Q: My target is the alpha amylase C-terminal domain-containing protein from Salmonella enterica, possibly just one domain of it: SNCIAFSRSGTEENPGCVVVLSNGDDGEKTLLLGDNYANKTWRDFLGNRNEHVVTNDQGEATFFCNAGSVSVWVIEDV

My starting design is an antibody Fv: VH: EVQLVESGGGLVQPGGSLRLSCAASGFDIDDYAIHWVRQAPGKGLEWVGALAVSGTPYYNSNLKSRFTISRDTSKNTVYLQMNSLRAEDTAVYYCARIGPRGLSGALGYWGQGTLVTVSS VL: DIQMTQSPSSLSASVGDRVTITCRASESVSNWLSWYQQKPGKAPKLLIYNANKLQSGVPSRFSGSGSGTDFTLTISSLQPEDFATYYCKQDYSTPHTFGQGTKVEIK

Modelled complex:
Amino acid sequence: SNCIAFSRSGTEENPGCVVVLSNGDDGEKTLLLGDNYANKTWRDFLGNRNEHVVTNDQGEATFFCNAGSVSVWVIEDV
Amino acid sequence: EVQLVESGGGLVQPGGSLRLSCAASGFDIDDYAIHWVRQAPGKGLEWVGALAVSGTPYYNSNLKSRFTISRDTSKNTVYLQMNSLRAEDTAVYYCARIGPRGLSGALGYWGQGTLVTVSS
Amino acid sequence: DIQMTQSPSSLSASVGDRVTITCRASESVSNWLSWYQQKPGKAPKLLIYNANKLQSGVPSRFSGSGSGTDFTLTISSLQPEDFATYYCKQDYSTPHTFGQGTKVEIK
């Protein structure tokens, strides 16, 4: 499938995001975001995916998108 | 000016219910997580729970069966519904907002608190 | 749940003293640790976030250090207005948890 992902580093006032795009089948991409993003819960801001994604101790996780669609993952601020 | 004002505290009997309000001004409550923190007389701070930016609530493990956090964005207000109240729930209840946003769950803005007394 | 243990529970110090308060987490919280000051009858005030970052408006005599499980709040030269109770809080995972507090009293 044709799947791309990119991330934007956040600031203390503006959290980063992860965007995953597919113009084919369901897509996934694994990203290493760094230790400032360790053990964070992410949600699809657009609501196209319903699962949470949790980054590990190094800030790494796999993010998904639906076929022919996009997901925009943001940290769940708590 | 960011401001949080708690209200709704008072005297309530054991087993009773009480709803606290946290009225926010100077920011939109759906842009920042809002927390409830309580402090029993002479004791330390205890995290009660939070409402995430998404609207998802999170709770202290010991309170989740009796306490509910919600919001009304049209009134820019967060609520703490407390049910089945016990003497140990006697405390000053604070609401607080995260800040700085995003990379910290640190509580940069606090209300002045509202006292809840659970007594016969 | 991640437990936060502060040490000492209380201390007595004189104006001008260097004061060190520690906070230990039962498991790693990375740098997601904040410090608060509370005076009697008042709401807590944020001093330090992300382990070592000074909140706006907080005097530079306050500093934080540490990562993982062991964290320290330092007041380099204690002032009369610093007699208060200090709390750490882990911001790493829900439920968030506070330390039990450290009361700093005048000697």
């Amino acid at each position: 499938s044709n799947c791309i992902a990119f991330s934007r580093s956040g600031t203390e006032e503006n959290p980063g995001c992860v965007v995953v795009l597919s113009n084919g089948d369901d897509g996934e991409k694994t990203l290493l975001l760094g230790d400032n993003y360790a053990n964070k819960t992410w949600r699809d801001f657009l609501g196209n995916r319903n699962e949470h994604v949790v980054t590990n101790d190094q800030g790494e996780a796999t993010f998904f998108c639906n076929a022919g669609s996009v997901s925009v993952w943001v940290i769940e601020d708590v | 000016e960011v401001q949080l004002v708690e209200s709704g505290g008072g005297l309530v009997q054991p087993g009773g219910s009480l709803r606290l309000s946290c009225a926010a001004s100077g920011f939109d409550i759906d842009d920042y997580a809002i927390h409830w923190v309580r402090q029993a007389p002479g004791k330390g701070l205890e995290w009660v729970g939070a409402l995430a930016v998404s609207g998802t609530p999170y709770y202290n493990s010991n309170l989740k069966s009796r306490f509910t956090i919600s919001r009304d964005t049209s009134k820019n207000t967060v609520y703490l519904q407390m049910n089945s109240l016990r003497a140990e729930d006697t405390a000053v209840y604070y609401c607080a907002r995260i800040g700085p946003r995003g990379l910290s769950g640190a509580l940069g803005y606090w209300g002045q608190g509202t006292l809840v007394t659970v007594s016969s | 749940d991640i437990q936060m243990t502060q040490s000492p529970s209380s201390l007595s110090a004189s104006v001008g003293d260097r004061v060190t308060i520690t906070c230990r987490a039962s498991e790693s919280v990375s740098n997601w640790l904040s410090w608060y000051q509370q005076k009697p009858g008042k709401a807590p005030k944020l001093l330090i976030y992300n382990a070592n970052k000074l909140q706006s408006g907080v005097p530079s005599r306050f500093s934080g250090s540490g990562s993982g499980t062991d964290f320290t709040l330092t007041i380099s030269s204690l002032q009369p207005e610093d007699f208060a109770t200090y709390y750490c809080k882990q911001d790493y995972s829900t439920p968030h948890t506070f330390g039990q507090g450290t009361k700093v009293e005048i000697k």

How does it sit on the target?

A: It has no reliably predicted placement. All structures and outcomes here are computed rather than measured, so real binding may differ. Numbering runs sequentially along each chain, without an antibody scheme.

Q: What happens to binding with heavy-chain Y58→I / light-chain N31→D?

A: Predicted binding gets weaker, so the parent sequence stays. CDR-H2 loses an aromatic ring and CDR-L1 gains a negative charge, but neither design docks convincingly, so contacts cannot explain the result.

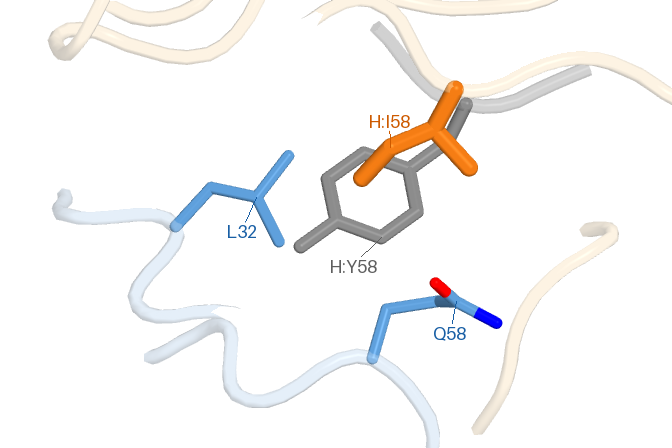
Heavy-chain Y58→I near target L32 and Q58, with the old binder laid onto the new pose, the old side chain gray, the new one orange and target residues blue. Here and below, any dashes link polar atoms that lie close in one sampled model; the text follows the consensus of the predictions, so the two can differ.

Q: Does heavy-chain P100→R / G105→N / light-chain S30→N make it stickier?

A: Yes, it is predicted to be stickier, and becomes the parent sequence. In CDR-H3, R100 rests against target E12, while N105 contacts target V78 and hydrogen-bonds to its backbone. Light-chain N30 grazes target N39 and D57. No single change can take the credit.

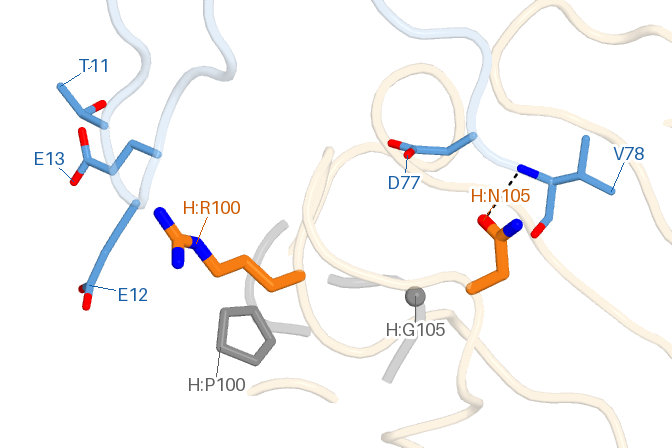
Heavy-chain P100→R / G105→N with target T11, E12, E13, D77 and V78.

Q: Any binding benefit from light-chain N31→S / Y92→S?

A: Yes, a predicted benefit, and both carry forward. Position 31 makes no lasting contact either way. In CDR-L3, S92 hydrogen-bonds to target N39 where tyrosine has no steady partner, suggesting a small polar group fits better. Light-chain W32 and T94 also gain contacts, although two CDR-H3 backbone bonds to target K40 disappear.

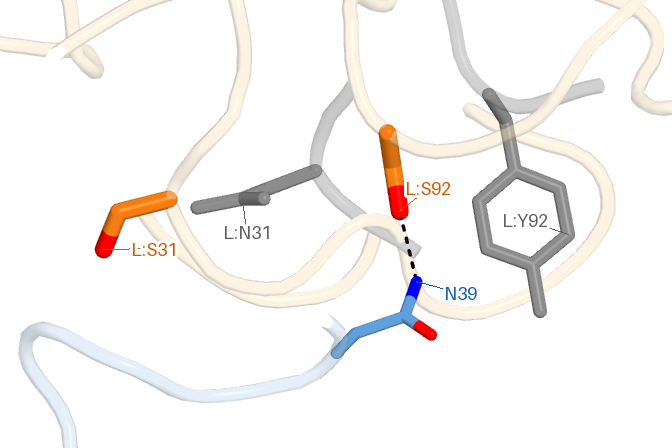
Light-chain Y92→S / N31→S with target N39.

Q: Is heavy-chain N105→Y predicted to improve on the parent sequence?

A: No, it is a step backward. Tyrosine lies against target D77 and V78, and the hydrogen bond moves from V78's backbone to E76's. Heavy-chain Y58 and R101 gain contacts while A33, V53 and S54 lose some, so the larger ring may disturb the surrounding fit.

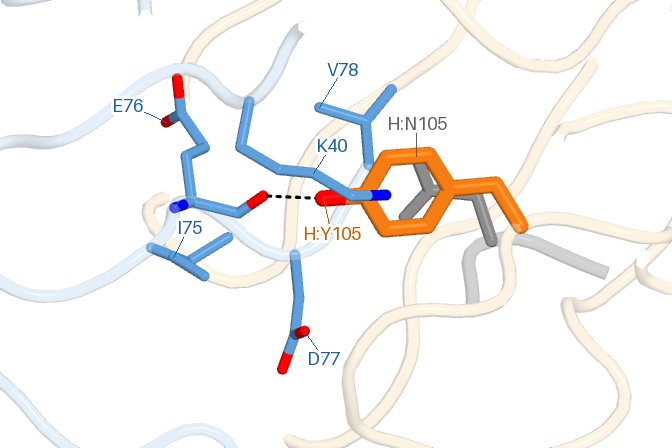
Heavy-chain N105→Y with target K40, I75, E76, D77 and V78.

Q: Tell me what heavy-chain A33→Y / H35→W does to affinity.

A: It lowers predicted affinity sharply. In the parent sequence, both CDR-H1 residues touch target V78, with H35 bonding to its backbone and A33 also meeting target D77. The variant has no dependable placement, perhaps because two bulky rings crowd this spot.

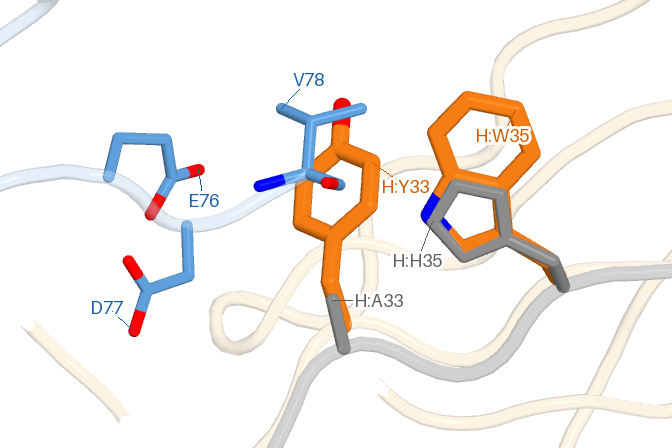
Heavy-chain A33→Y / H35→W laid onto the earlier pose, with target E76, D77 and V78.

Q: Is heavy-chain G102→D / S104→N worth synthesizing for tighter binding?

A: Likely yes: predicted binding improves, and this becomes the parent sequence. Glycine offers only a backbone bond to target D77. Aspartate keeps it, nestles against target P15 and I75, and bonds to target G16's backbone, while its own backbone bonds to target K40. These additions may outweigh having D77's negative charge nearby. Heavy-chain position 104 stays unengaged, though an indirect contribution is possible.

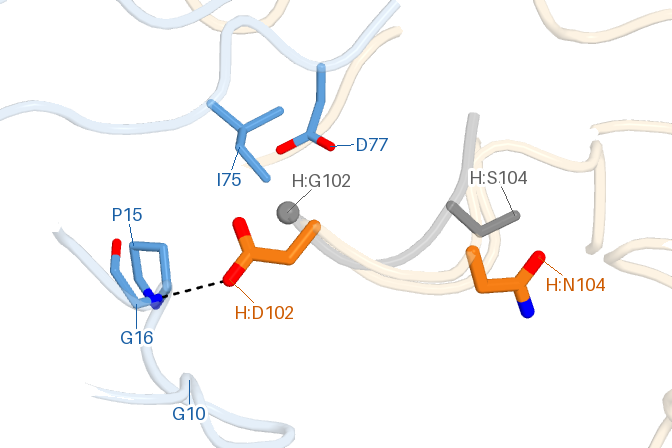
Heavy-chain G102→D / S104→N with target G10, P15, G16, I75 and D77.

Q: What happens if we go with heavy-chain Y32→S / I98→P?

A: Modelled binding gets much weaker. Position 32 in CDR-H1 loses a glancing touch on target E12, and position 98 in CDR-H3 stops resting on target D77. Heavy-chain V53 also loses its backbone bond to D77. Proline may distort the loop, but its effect is not isolated.

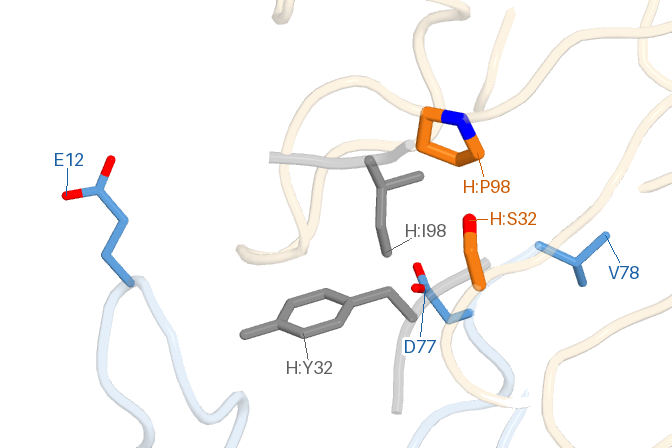
Heavy-chain I98→P / Y32→S with target E12, D77 and V78.

Q: Does heavy-chain L103→N make the binder stickier?

A: No, far less sticky in the prediction. This CDR-H3 leucine sits against target N36 and Y37, whereas asparagine offers just a hydrogen bond to N36's backbone. Heavy-chain R101 also loses its packing with target P15 and D77. A polar bond seems a poor substitute for nonpolar surface here.

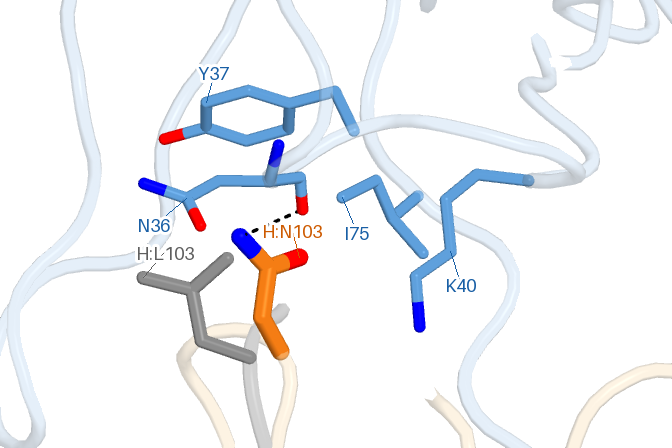
Heavy-chain L103→N with target N36, Y37, K40 and I75.

Q: Any benefit from light-chain N30→R?

A: None; it is a large predicted liability. In CDR-L1, asparagine's hydrogen bond to target D57 gives way to a salt bridge, plus a bond to target N39. That looks attractive, but light-chain S92 loses its own bond to N39, and heavy-chain R101 comes off target D77. The contacts do not readily explain so large a drop.

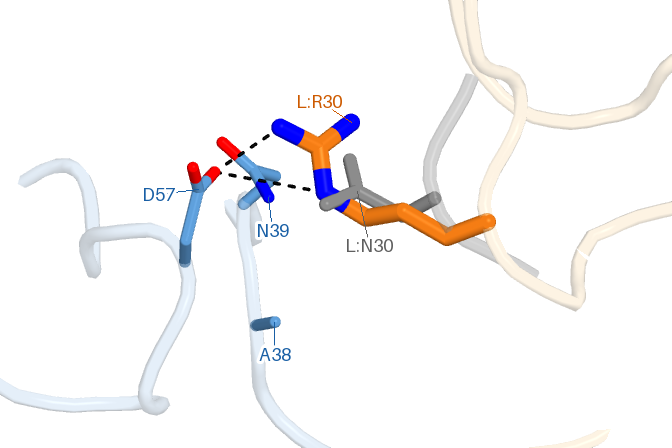
Light-chain N30→R with target A38, N39 and D57.

Q: Is heavy-chain D102→G / N105→R / light-chain N30→S expected to beat the parent sequence?

A: No, it is a big step backward. The binder shifts, with heavy-chain G102 only skimming the surface that aspartate grips. Heavy-chain R105 loses the bond to target D77 and brings positive charge near target K40, which may repel it. Light-chain S30 bonds to target N36 instead of D57.

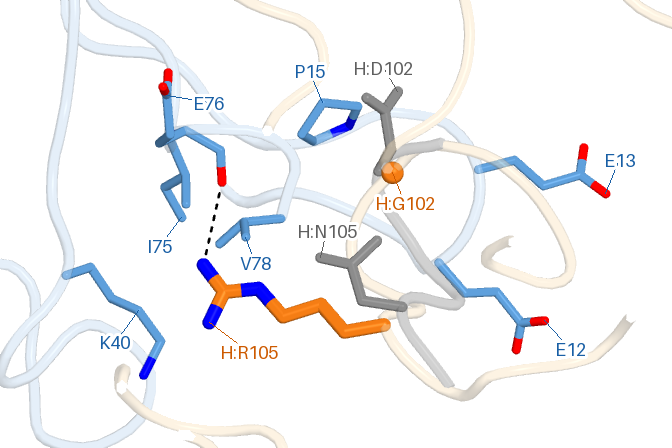
Heavy-chain D102→G / N105→R, with the old binder laid onto the new pose, near target E12, P15, K40, E76 and V78.

Q: Tell me how heavy-chain S54→D / R100→K / R101→N affects affinity.

A: Expected affinity falls steeply, and no trustworthy pose remains. In the parent sequence, S54 in CDR-H2 hydrogen-bonds to target E76, R100 bonds to the backbone of target G10 and T11, and R101 leans on target P15 and D77. Adding an acid and removing a positive charge plausibly suits this acidic surface poorly.

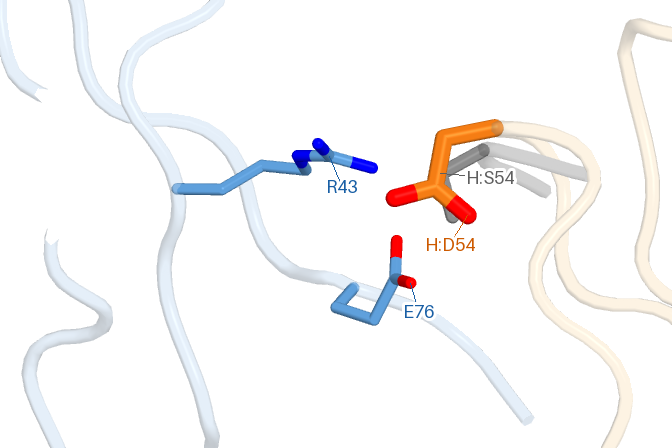
Heavy-chain S54→D laid onto the earlier pose, with target R43 and E76.

Q: Is heavy-chain S54→V / Y58→F / light-chain S93→Y worth making?

A: No, it is predicted to bind far worse, and its placement is uncertain. Valine lacks the hydroxyl that serine offers target E76. Heavy-chain Y58, beside target V78, also loses its hydroxyl, while light-chain S93, which brushes target N39, becomes bulky. Any of these could contribute.

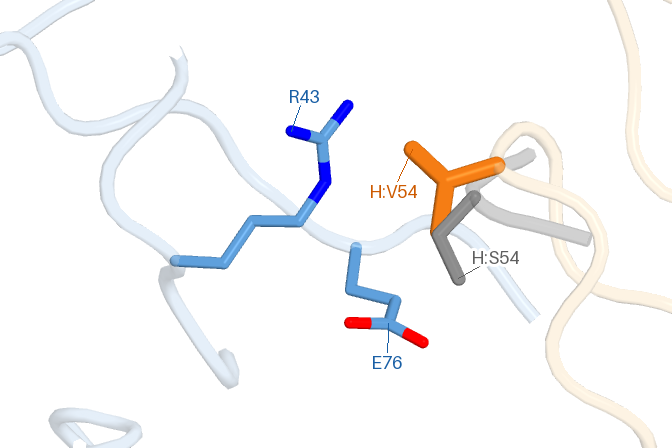
Heavy-chain S54→V with target R43 and E76.

Q: What happens to binding with light-chain S92→D / S93→N?

A: It is predicted to weaken. Position 92 still hydrogen-bonds to target N39, and position 93 still grazes it. Heavy-chain R101 loses contact with target D77, but the local contacts leave the decline unexplained.

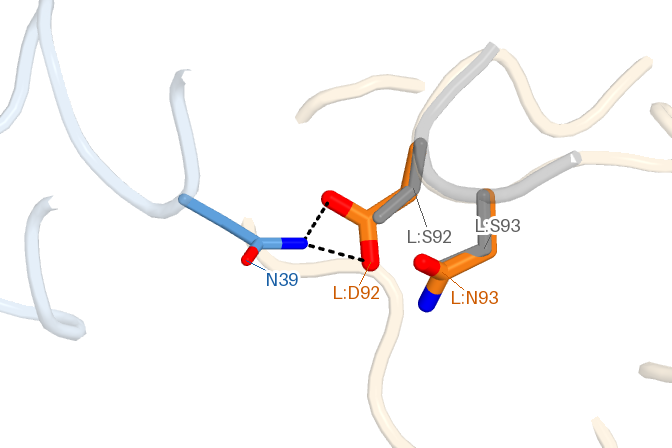
Light-chain S92→D / S93→N with target N39.

Q: Does heavy-chain R100→I / D102→G / N105→R make it stickier?

A: No, it is modelled as much less sticky. Isoleucine drops the bonds to target G10 and T11, glycine gives up the close fit with target P15 and I75, and the binder moves. Arginine again sits near target K40, a possible repulsion despite its bonds to the backbone of target E76 and V78.

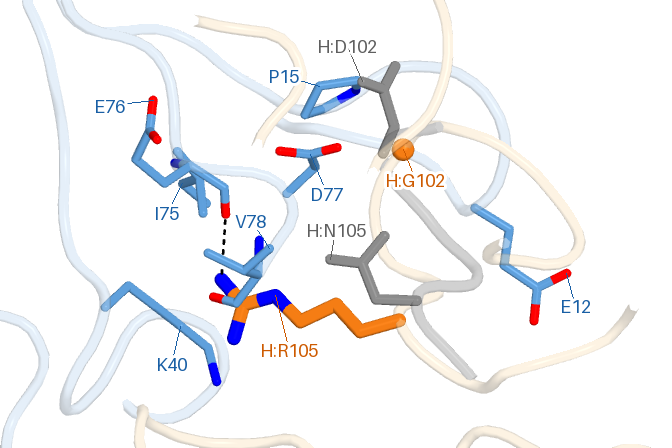
Heavy-chain D102→G / N105→R, with the old binder laid onto the new pose, near target P15, K40, I75, D77 and V78.

Q: Any binding benefit from heavy-chain Y32→L / S54→N?

A: None; the computed penalty is large, and the variant finds no clear seat. In the parent sequence, Y32 only brushes target E12, while S54 bonds to target E76. Asparagine can also donate hydrogen bonds, so size may matter at 54, but losing the ring at 32 could equally be responsible.

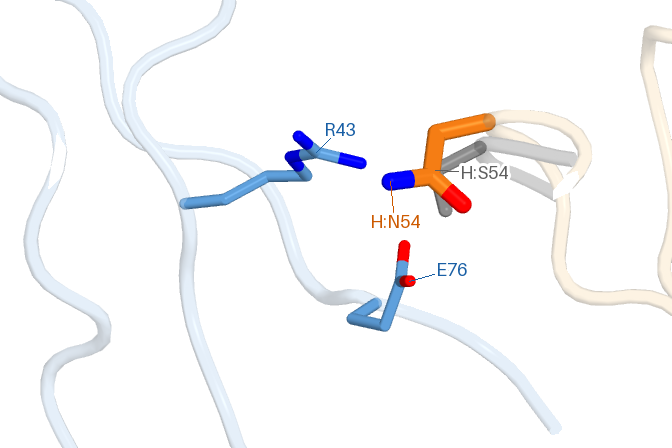
Heavy-chain S54→N laid onto the earlier pose, with target R43 and E76.

Q: Is heavy-chain R100→Y a predicted improvement on the parent sequence?

A: Yes, an improvement, and it is kept. Tyrosine stays against target E12 but lacks arginine's bonds to target G10 and T11, and light-chain W32 loses packing with target A38. The ring may fit E12 better, though no new contact accounts for the gain.

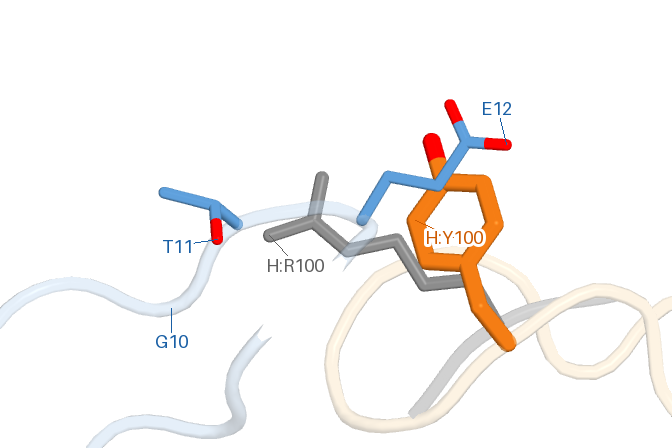
Heavy-chain R100→Y with target G10, T11 and E12.

Q: Which design comes out best overall?

A: That one, predicted to bind far better than the start. It carries heavy-chain P100→Y / G102→D / S104→N / G105→N and light-chain S30→N / N31→S / Y92→S, and its interface is confidently modelled.

Its sequence is: VH: EVQLVESGGGLVQPGGSLRLSCAASGFDIDDYAIHWVRQAPGKGLEWVGALAVSGTPYYNSNLKSRFTISRDTSKNTVYLQMNSLRAEDTAVYYCARIGYRDLNNALGYWGQGTLVTVSS VL: DIQMTQSPSSLSASVGDRVTITCRASESVNSWLSWYQQKPGKAPKLLIYNANKLQSGVPSRFSGSGSGTDFTLTISSLQPEDFATYYCKQDSSTPHTFGQGTKVEIK

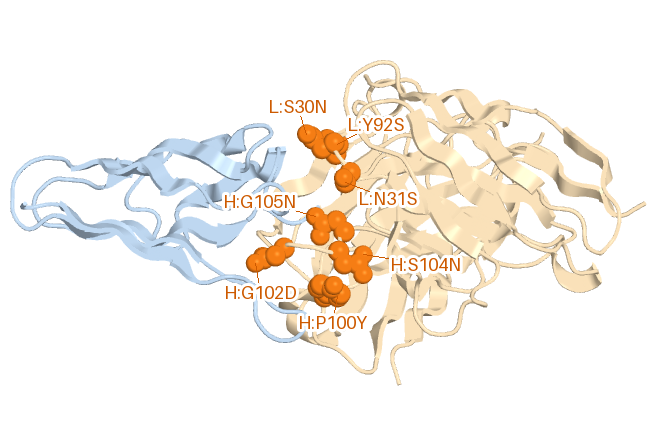
The whole final complex, with the target pale blue, the binder pale orange and side chains that differ from the start as orange spheres.

Q: What does this target want from a binder?

A: The predictions favor a close fit around target E76, D77 and V78. On the heavy chain, that involves compact A33 and H35, the V53 backbone, hydroxyls at 54 and 58, nonpolar I98, a salt bridge from R101 and a neutral amide at 105. Light-chain T94 and H96 also flank target V78.

Elsewhere, they favor heavy-chain tyrosine at 100 against target E12, aspartate at 102 by target P15 and G16, and leucine at 103 against target N36 and Y37. On the light chain, they favor small, neutral polar residues at 30 and 92, bonding to target D57 and N39, with W32 resting on target N36 and K40.

Single changes argue against heavy-chain Y105 or N103 and light-chain R30. Combined changes suggest, less specifically, avoiding bulk at heavy-chain 33 and 35, proline at 98, glycine at 102 paired with arginine at 105, and replacing S54. Extra hydrogen bonds or salt bridges alone do not ensure better predicted binding.